User: What surface does this 73-residue minibinder cover on its target, a DUF4919 domain-containing protein from Cytophagales bacterium WSM2-2?

Target: MNINELSDNELNIFQQVISLCGTMEEKSKQLKDSGTFDKYREIHNQYLRLINTTEDKEEFNEALKRLIFLNWYHMMEPSCFTGLWELDGDTIHESYLHLNDYLKTNKADGELKWMVSYYSHNDWTILLYSEKEMPELTAFVKSVDRTKSHLPDKDVLAKTMIDRGQMGKYFASM

Starting binder: MDLVEAMFEVMKPYLKKKGIDVPDDKLREIVEEIVDEYFPEYYSEDDPEEIQELAELYIDTLFKMVLYKLKKR

Co-folded model of the target and the binder:
Amino acid sequence: MNINELSDNELNIFQQVISLCGTMEEKSKQLKDSGTFDKYREIHNQYLRLINTTEDKEEFNEALKRLIFLNWYHMMEPSCFTGLWELDGDTIHESYLHLNDYLKTNKADGELKWMVSYYSHNDWTILLYSEKEMPELTAFVKSVDRTKSHLPDKDVLAKTMIDRGQMGKYFASM
Amino acid sequence: MDLVEAMFEVMKPYLKKKGIDVPDDKLREIVEEIVDEYFPEYYSEDDPEEIQELAELYIDTLFKMVLYKLKKR
């Protein structure tokens, strides 16, 4: 499954989520019963599979950004708003190993760095996985100035976040 | 009711449901740490319904934060 097919699958889930009615508990039950949580868990796993199989550097970079976003997002926002629930811990762990390697080898671009800096306002979301095995990621997260937003200007986000899965929708709405 | 007390009151039965037993004084200390570190802007919120809704809305995120704090101890 390529990056564009994964974007389409995320969009389908997003539209399902925003169409739900009811209490948070009722929405969560609908998402569970319809298999939406299972579908999004598979999309998350497919992003890692794409990272592990693609030879396209730009596809690799984009998939990594989206994968790391989903790791953070599912911890920070209720599942009835996101469609994300109980992502696979092994997938999350391996995704952070890729991020650590990127930081270690100086391959992380400016966008990935400001995104990780933004996530580091809630450093526990990354440190839970990184502290014992991932010294470069751990050092990066701990060095972040949490008094700053780290976000680009809203105009930049609106232009650069088009068609980038739920990551794109999240940052474009800021 | 303040945010620390609201989160404590919501989290205590949630942890019990998950089979996790934390003494009240330790749980309150952990919740204070979480609020101080990650939600300091909400200390000035004094609408009890808004505070209760916030705690219930983000109960799973709070649970994960509590688990993280328990691991660090």

Model: It covers a largely hydrophobic patch, including the target's Met75, Pro78, Phe81, Trp85, Trp124 and Leu128, with acidic residues nearby. The binder's third helix makes most of the contacts, helped by its second. Every structure and binding outcome here comes from computation rather than measurement.

User: The binder's Met65, on the third helix, rests against target Trp124. How does binding shift, if at all, with glutamine in its place?

Model: Predicted binding shifts sharply downward. Glutamine still touches Trp124, while binder Tyr38 loses target Asn122 and Asp123. A polar amide may suit the indole less well in these surroundings.

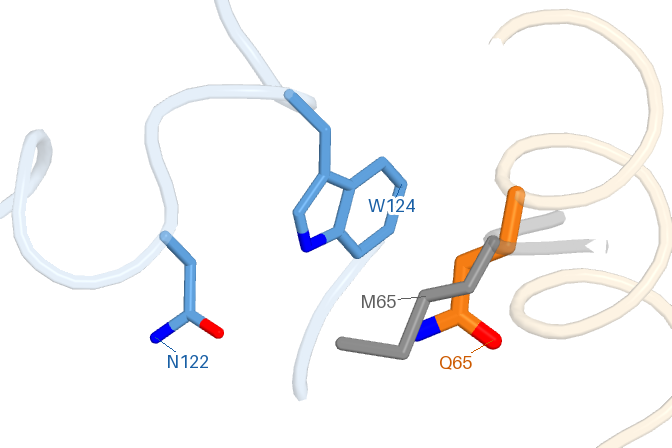
Glutamine (orange) in place of binder Met65 (gray), with target Asn122 and Trp124 (blue). These views use one predicted model apiece and draw its polar contacts as dashes; only those that persist from model to model count as bonds in the text.

User: What happens with tyrosine in place of Met65, against that same tryptophan?

Model: Modelled binding decreases greatly. Tyrosine also meets target Trp124, so the contacts leave the drop unexplained.

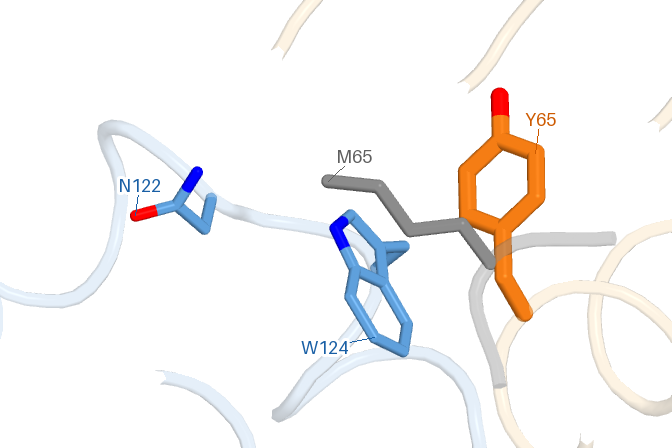
Tyrosine in place of binder Met65, near target Asn122 and Trp124.

User: On the third helix, Leu57 touches target Met24, Pro78 and Phe81, while Lys64 lies against target Met75 and Trp124 and hydrogen-bonds to the His74 backbone. Do histidine in place of Leu57, arginine in place of Lys64 and glutamine in place of Met65 make a better or worse binder?

Model: A far worse one in the prediction, with no reliable placement on the target. The glutamine swap is costly alone, so the others' share is unclear.

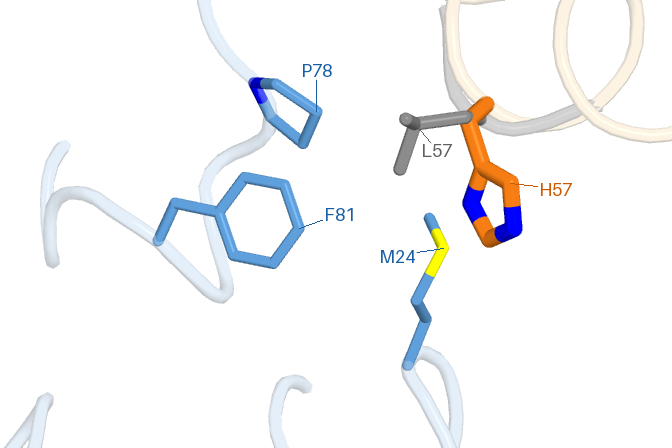
Histidine in place of binder Leu57, overlaid on the earlier pose beside target Met24, Pro78 and Phe81.

User: Tyr38, on the second helix, touches target Asn122 and Trp124 and hydrogen-bonds to Asp123. Is a mutant with glutamate in place of Tyr38, isoleucine in place of Lys64 and glutamine in place of Met65 predicted to be better?

Model: No, predicted much worse, and its docking is uncertain. Glutamate might repel target Asp123, but that swap is not tested alone.

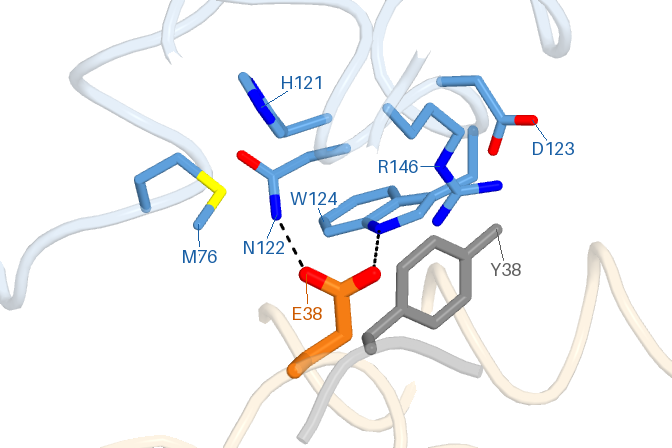
Glutamate in place of binder Tyr38, near target Asn122, Asp123 and Trp124.

User: Tyr68, on the third helix, lies against target Trp124, Leu127 and Leu128. Is there any cause for worry with glycine in place of Tyr68, serine in place of Tyr38 and methionine in place of Leu57?

Model: Yes, binding is predicted to worsen severely, and no convincing complex emerges. Removing both rings probably strips much of the packing around target Trp124, though no single swap can take the blame.

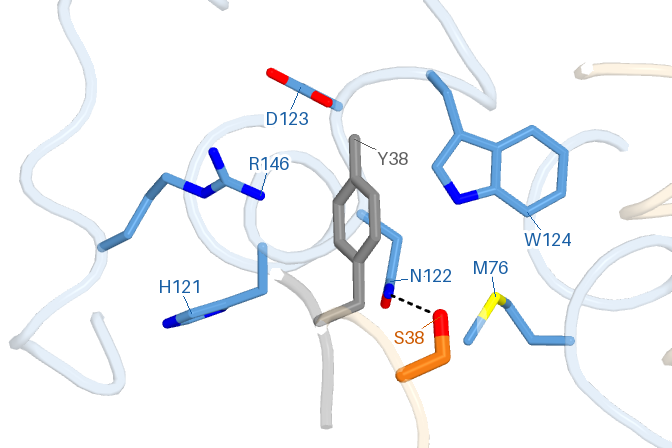
Serine in place of binder Tyr38, near target Asn122, Asp123 and Trp124.

User: Binder Thr61 hydrogen-bonds to the target's Met75 backbone and touches Met76 and Trp124. Does binding shift with proline in its place?

Model: It shifts far downward in the model, leaving no dependable pose. Proline lacks the hydroxyl and likely distorts the third helix.

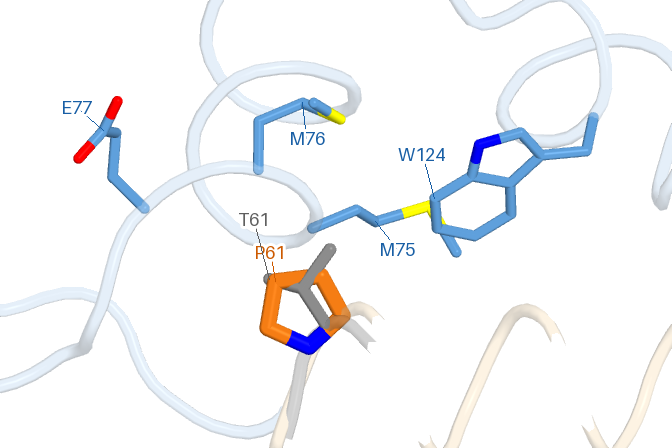
Proline in place of binder Thr61, overlaid on the earlier pose beside target Met75, Met76 and Trp124.

User: Its neighbour Asp60 rests on target Trp85. What happens with glutamate in place of Asp60?

Model: Predicted binding increases, and this mutant replaces the starting design as the current lead. Glu60 keeps Trp85 and hydrogen-bonds to both the side chain and backbone of target Ser79. The extra methylene plausibly brings the carboxylate within reach.

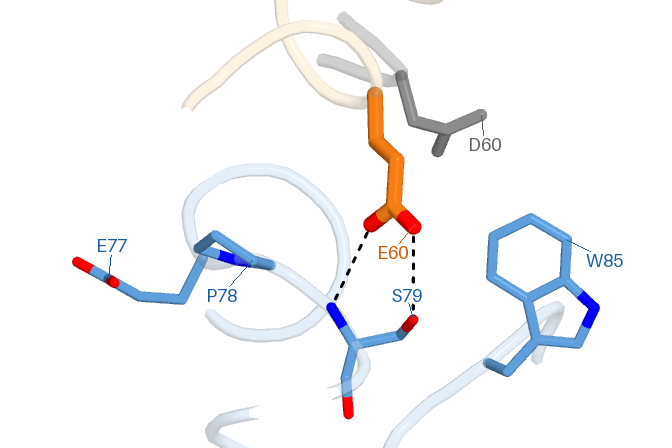
Glutamate in place of binder Asp60, near target Ser79 and Trp85.

User: In the current lead, Leu57 touches target Met24 and Phe81, while Tyr38 and Lys64 still meet target Trp124. Do alanine in place of Tyr38, asparagine in place of Leu57 and methionine in place of Lys64 make it better or worse?

Model: Much worse, as modelled. The binder moves: Ala38 has no stable contact, Asn57 keeps only target Met24, and Met64 touches target Met75 and Trp124 without the His74 bond. Binder Lys18 gains a salt bridge to target Glu86, but the lost packing and hydrogen bonds probably outweigh it.

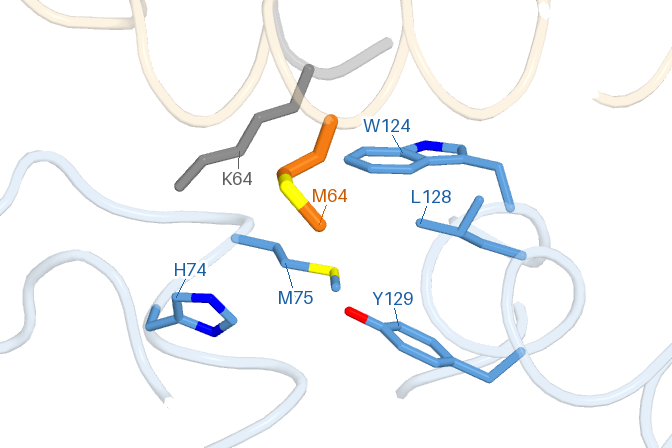
Methionine in place of binder Lys64, near target His74, Met75 and Trp124.

User: Is alanine in place of Tyr68, whose ring covers target Trp124, Leu127 and Leu128, predicted to be better?

Model: No, predicted far worse, without a trustworthy bound arrangement. A methyl group presumably cannot fill that hydrophobic space.

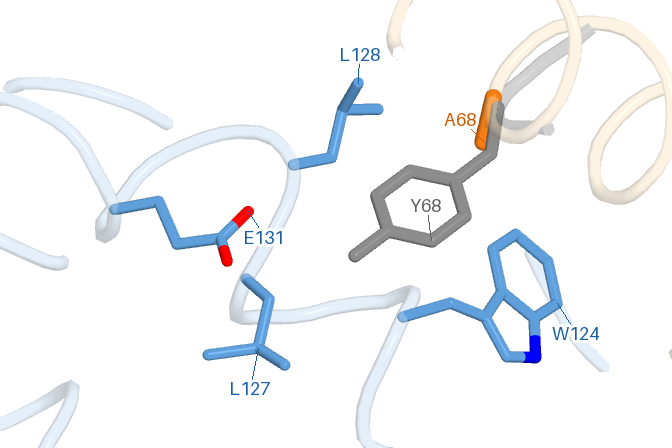
Alanine in place of binder Tyr68, overlaid on the earlier pose beside target Trp124, Leu127 and Leu128.

User: Near the binder's end, Lys72 forms a salt bridge with target Glu131. Need I worry about arginine in place of both Lys72 and Glu60, the partner of target Ser79, plus isoleucine in place of Leu57?

Model: Yes, binding is expected to worsen. Ile57 and Arg72 keep their predecessors' partners, whereas Arg60 trades the Ser79 bonds for one to the target's Trp85 backbone. That trade is a likely cause, though it is not isolated.

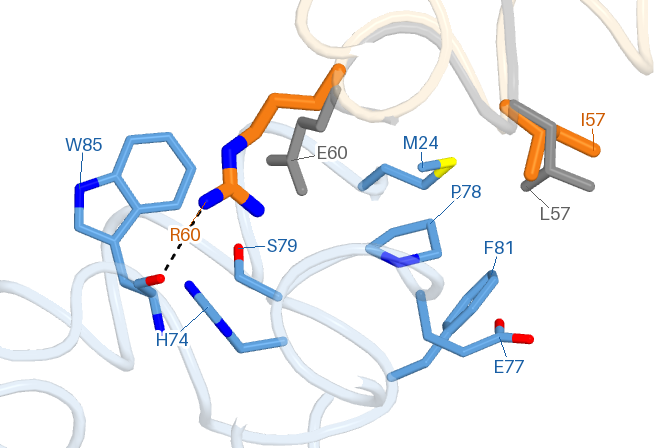
Arginine in place of binder Glu60 and isoleucine in place of Leu57, near target Met24, Ser79, Phe81 and Trp85.

User: Glu37, on the second helix, only grazes target Arg146. How does binding shift with methionine in place of Glu37, glycine in place of Leu57 and glutamate in place of Lys64?

Model: Computed binding shifts steeply downward, and the binder cannot be placed reliably. Glycine may cost packing and helix stability, while glutamate may sit poorly against target Met75 and Trp124.

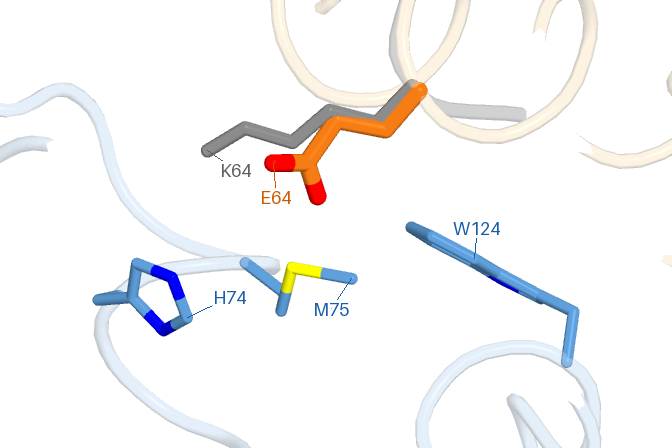
Glutamate in place of binder Lys64, overlaid on the earlier pose beside target His74, Met75 and Trp124.

User: What happens with glutamate in place of Lys72, which pairs with target Glu131?

Model: Predicted binding stays about level, and the current lead keeps its lysine. Glu72 finds no lasting partner, suggesting that the salt bridge contributes little.

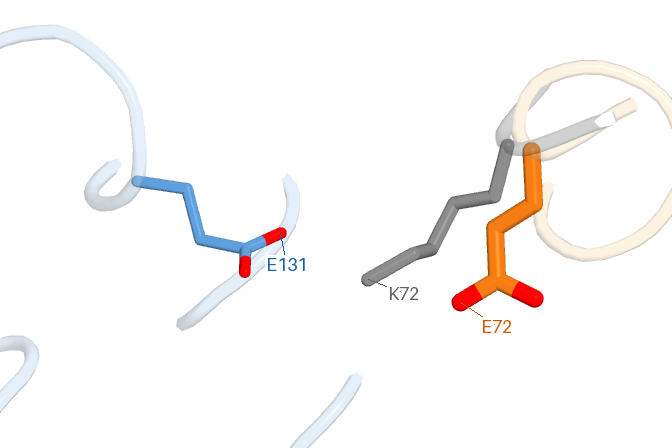
Glutamate in place of binder Lys72, with target Glu131.

User: Does arginine in place of Tyr38, which meets target Asn122, Asp123 and Trp124, give a better or worse binder?

Model: A worse one, by prediction. Arg38 instead touches target Met76 and bonds to its backbone, while binder Lys64 loses its bond to target His74. The new contact apparently cannot replace a ring against Trp124.

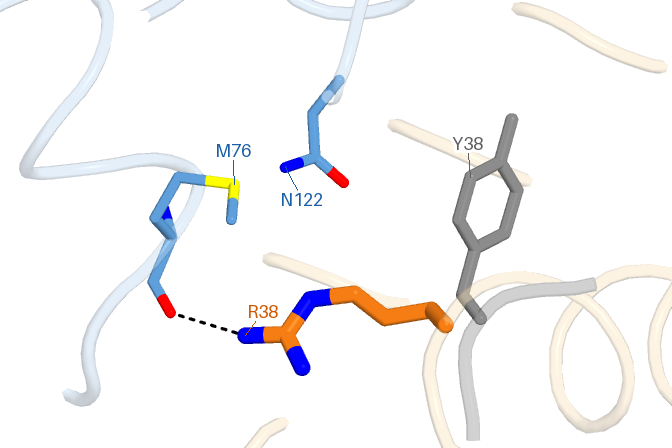
Arginine in place of binder Tyr38, with the old binder overlaid on the new pose, near target Met76 and Asn122.

User: Is isoleucine in place of Tyr68, against target Trp124, Leu127 and Leu128, predicted to be better?

Model: No, predicted much worse, with the docking unresolved. Taken with alanine, this suggests that hydrophobicity alone falls short and the site needs tyrosine's reach or flat ring.

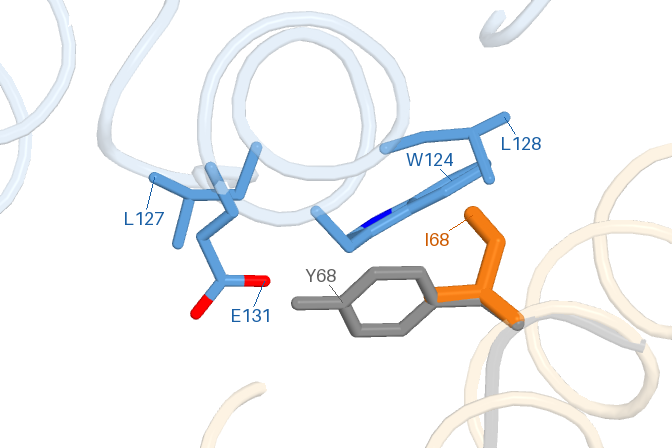
Isoleucine in place of binder Tyr68, overlaid on the earlier pose beside target Trp124, Leu127 and Leu128.

User: Binder Asp2, in a loop, has no regular partner; Lys64 meets target His74, Met75 and Trp124, and Met65 shares that tryptophan. Is there cause for worry with threonine in place of Asp2, phenylalanine in place of Lys64 and glutamine in place of Met65?

Model: No, binding is predicted to improve, and all three swaps join the current lead. Phe64 lies against target His74, Met75 and Trp124, Gln65 touches Trp124, and Thr2 remains unengaged. Binder Lys18, Leu57 and Leu67 pick up target Glu86, Pro78 and Leu128 respectively, while Tyr38 releases target Asn122 and Asp123. An aromatic ring plausibly suits this hydrophobic spot, but no mutant isolates it. Glutamine alone hurts the starting design, so its cost is either outweighed here or dependent on its neighbours.

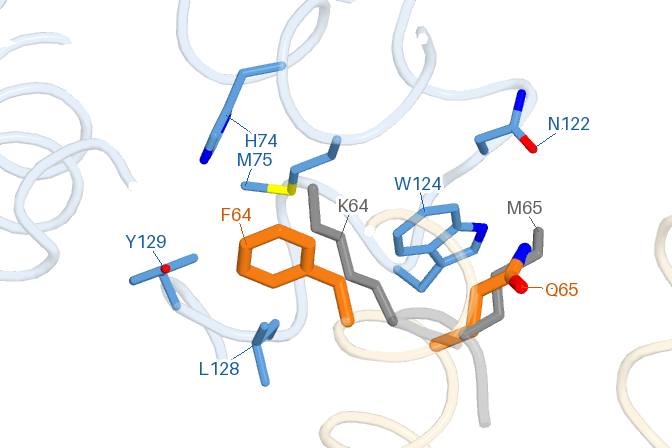
Phenylalanine in place of binder Lys64 and glutamine in place of Met65, near target His74, Met75 and Trp124.

User: Which design is best overall?

Model: The one carrying Thr2, Glu60, Phe64 and Gln65, predicted to bind far better than the start, with a confidently modelled interface.

Final binder: MTLVEAMFEVMKPYLKKKGIDVPDDKLREIVEEIVDEYFPEYYSEDDPEEIQELAELYIETLFFQVLYKLKKR

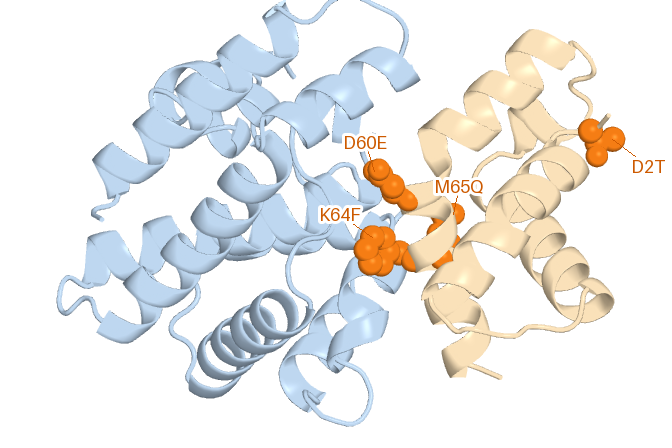
The final complex, with the target pale blue, the binder pale orange and side chains changed from the start as orange spheres.

User: What does this target want from a binder?

Model: The predictions favor aromatic packing around target Trp124, from binder Tyr38, Tyr68 and probably Phe64. They also favor glutamate at binder position 60, long enough to reach target Ser79. Keeping Thr61 against the target's Met75 backbone and a hydrophobic residue at 57 against target Met24 and Phe81 looks sensible, on less direct evidence. The charge at binder position 72 seems to matter little.

In the binder, they disfavor proline at 61, smaller aliphatic residues at 68, arginine at 38, and glutamine or tyrosine as a lone swap at 65.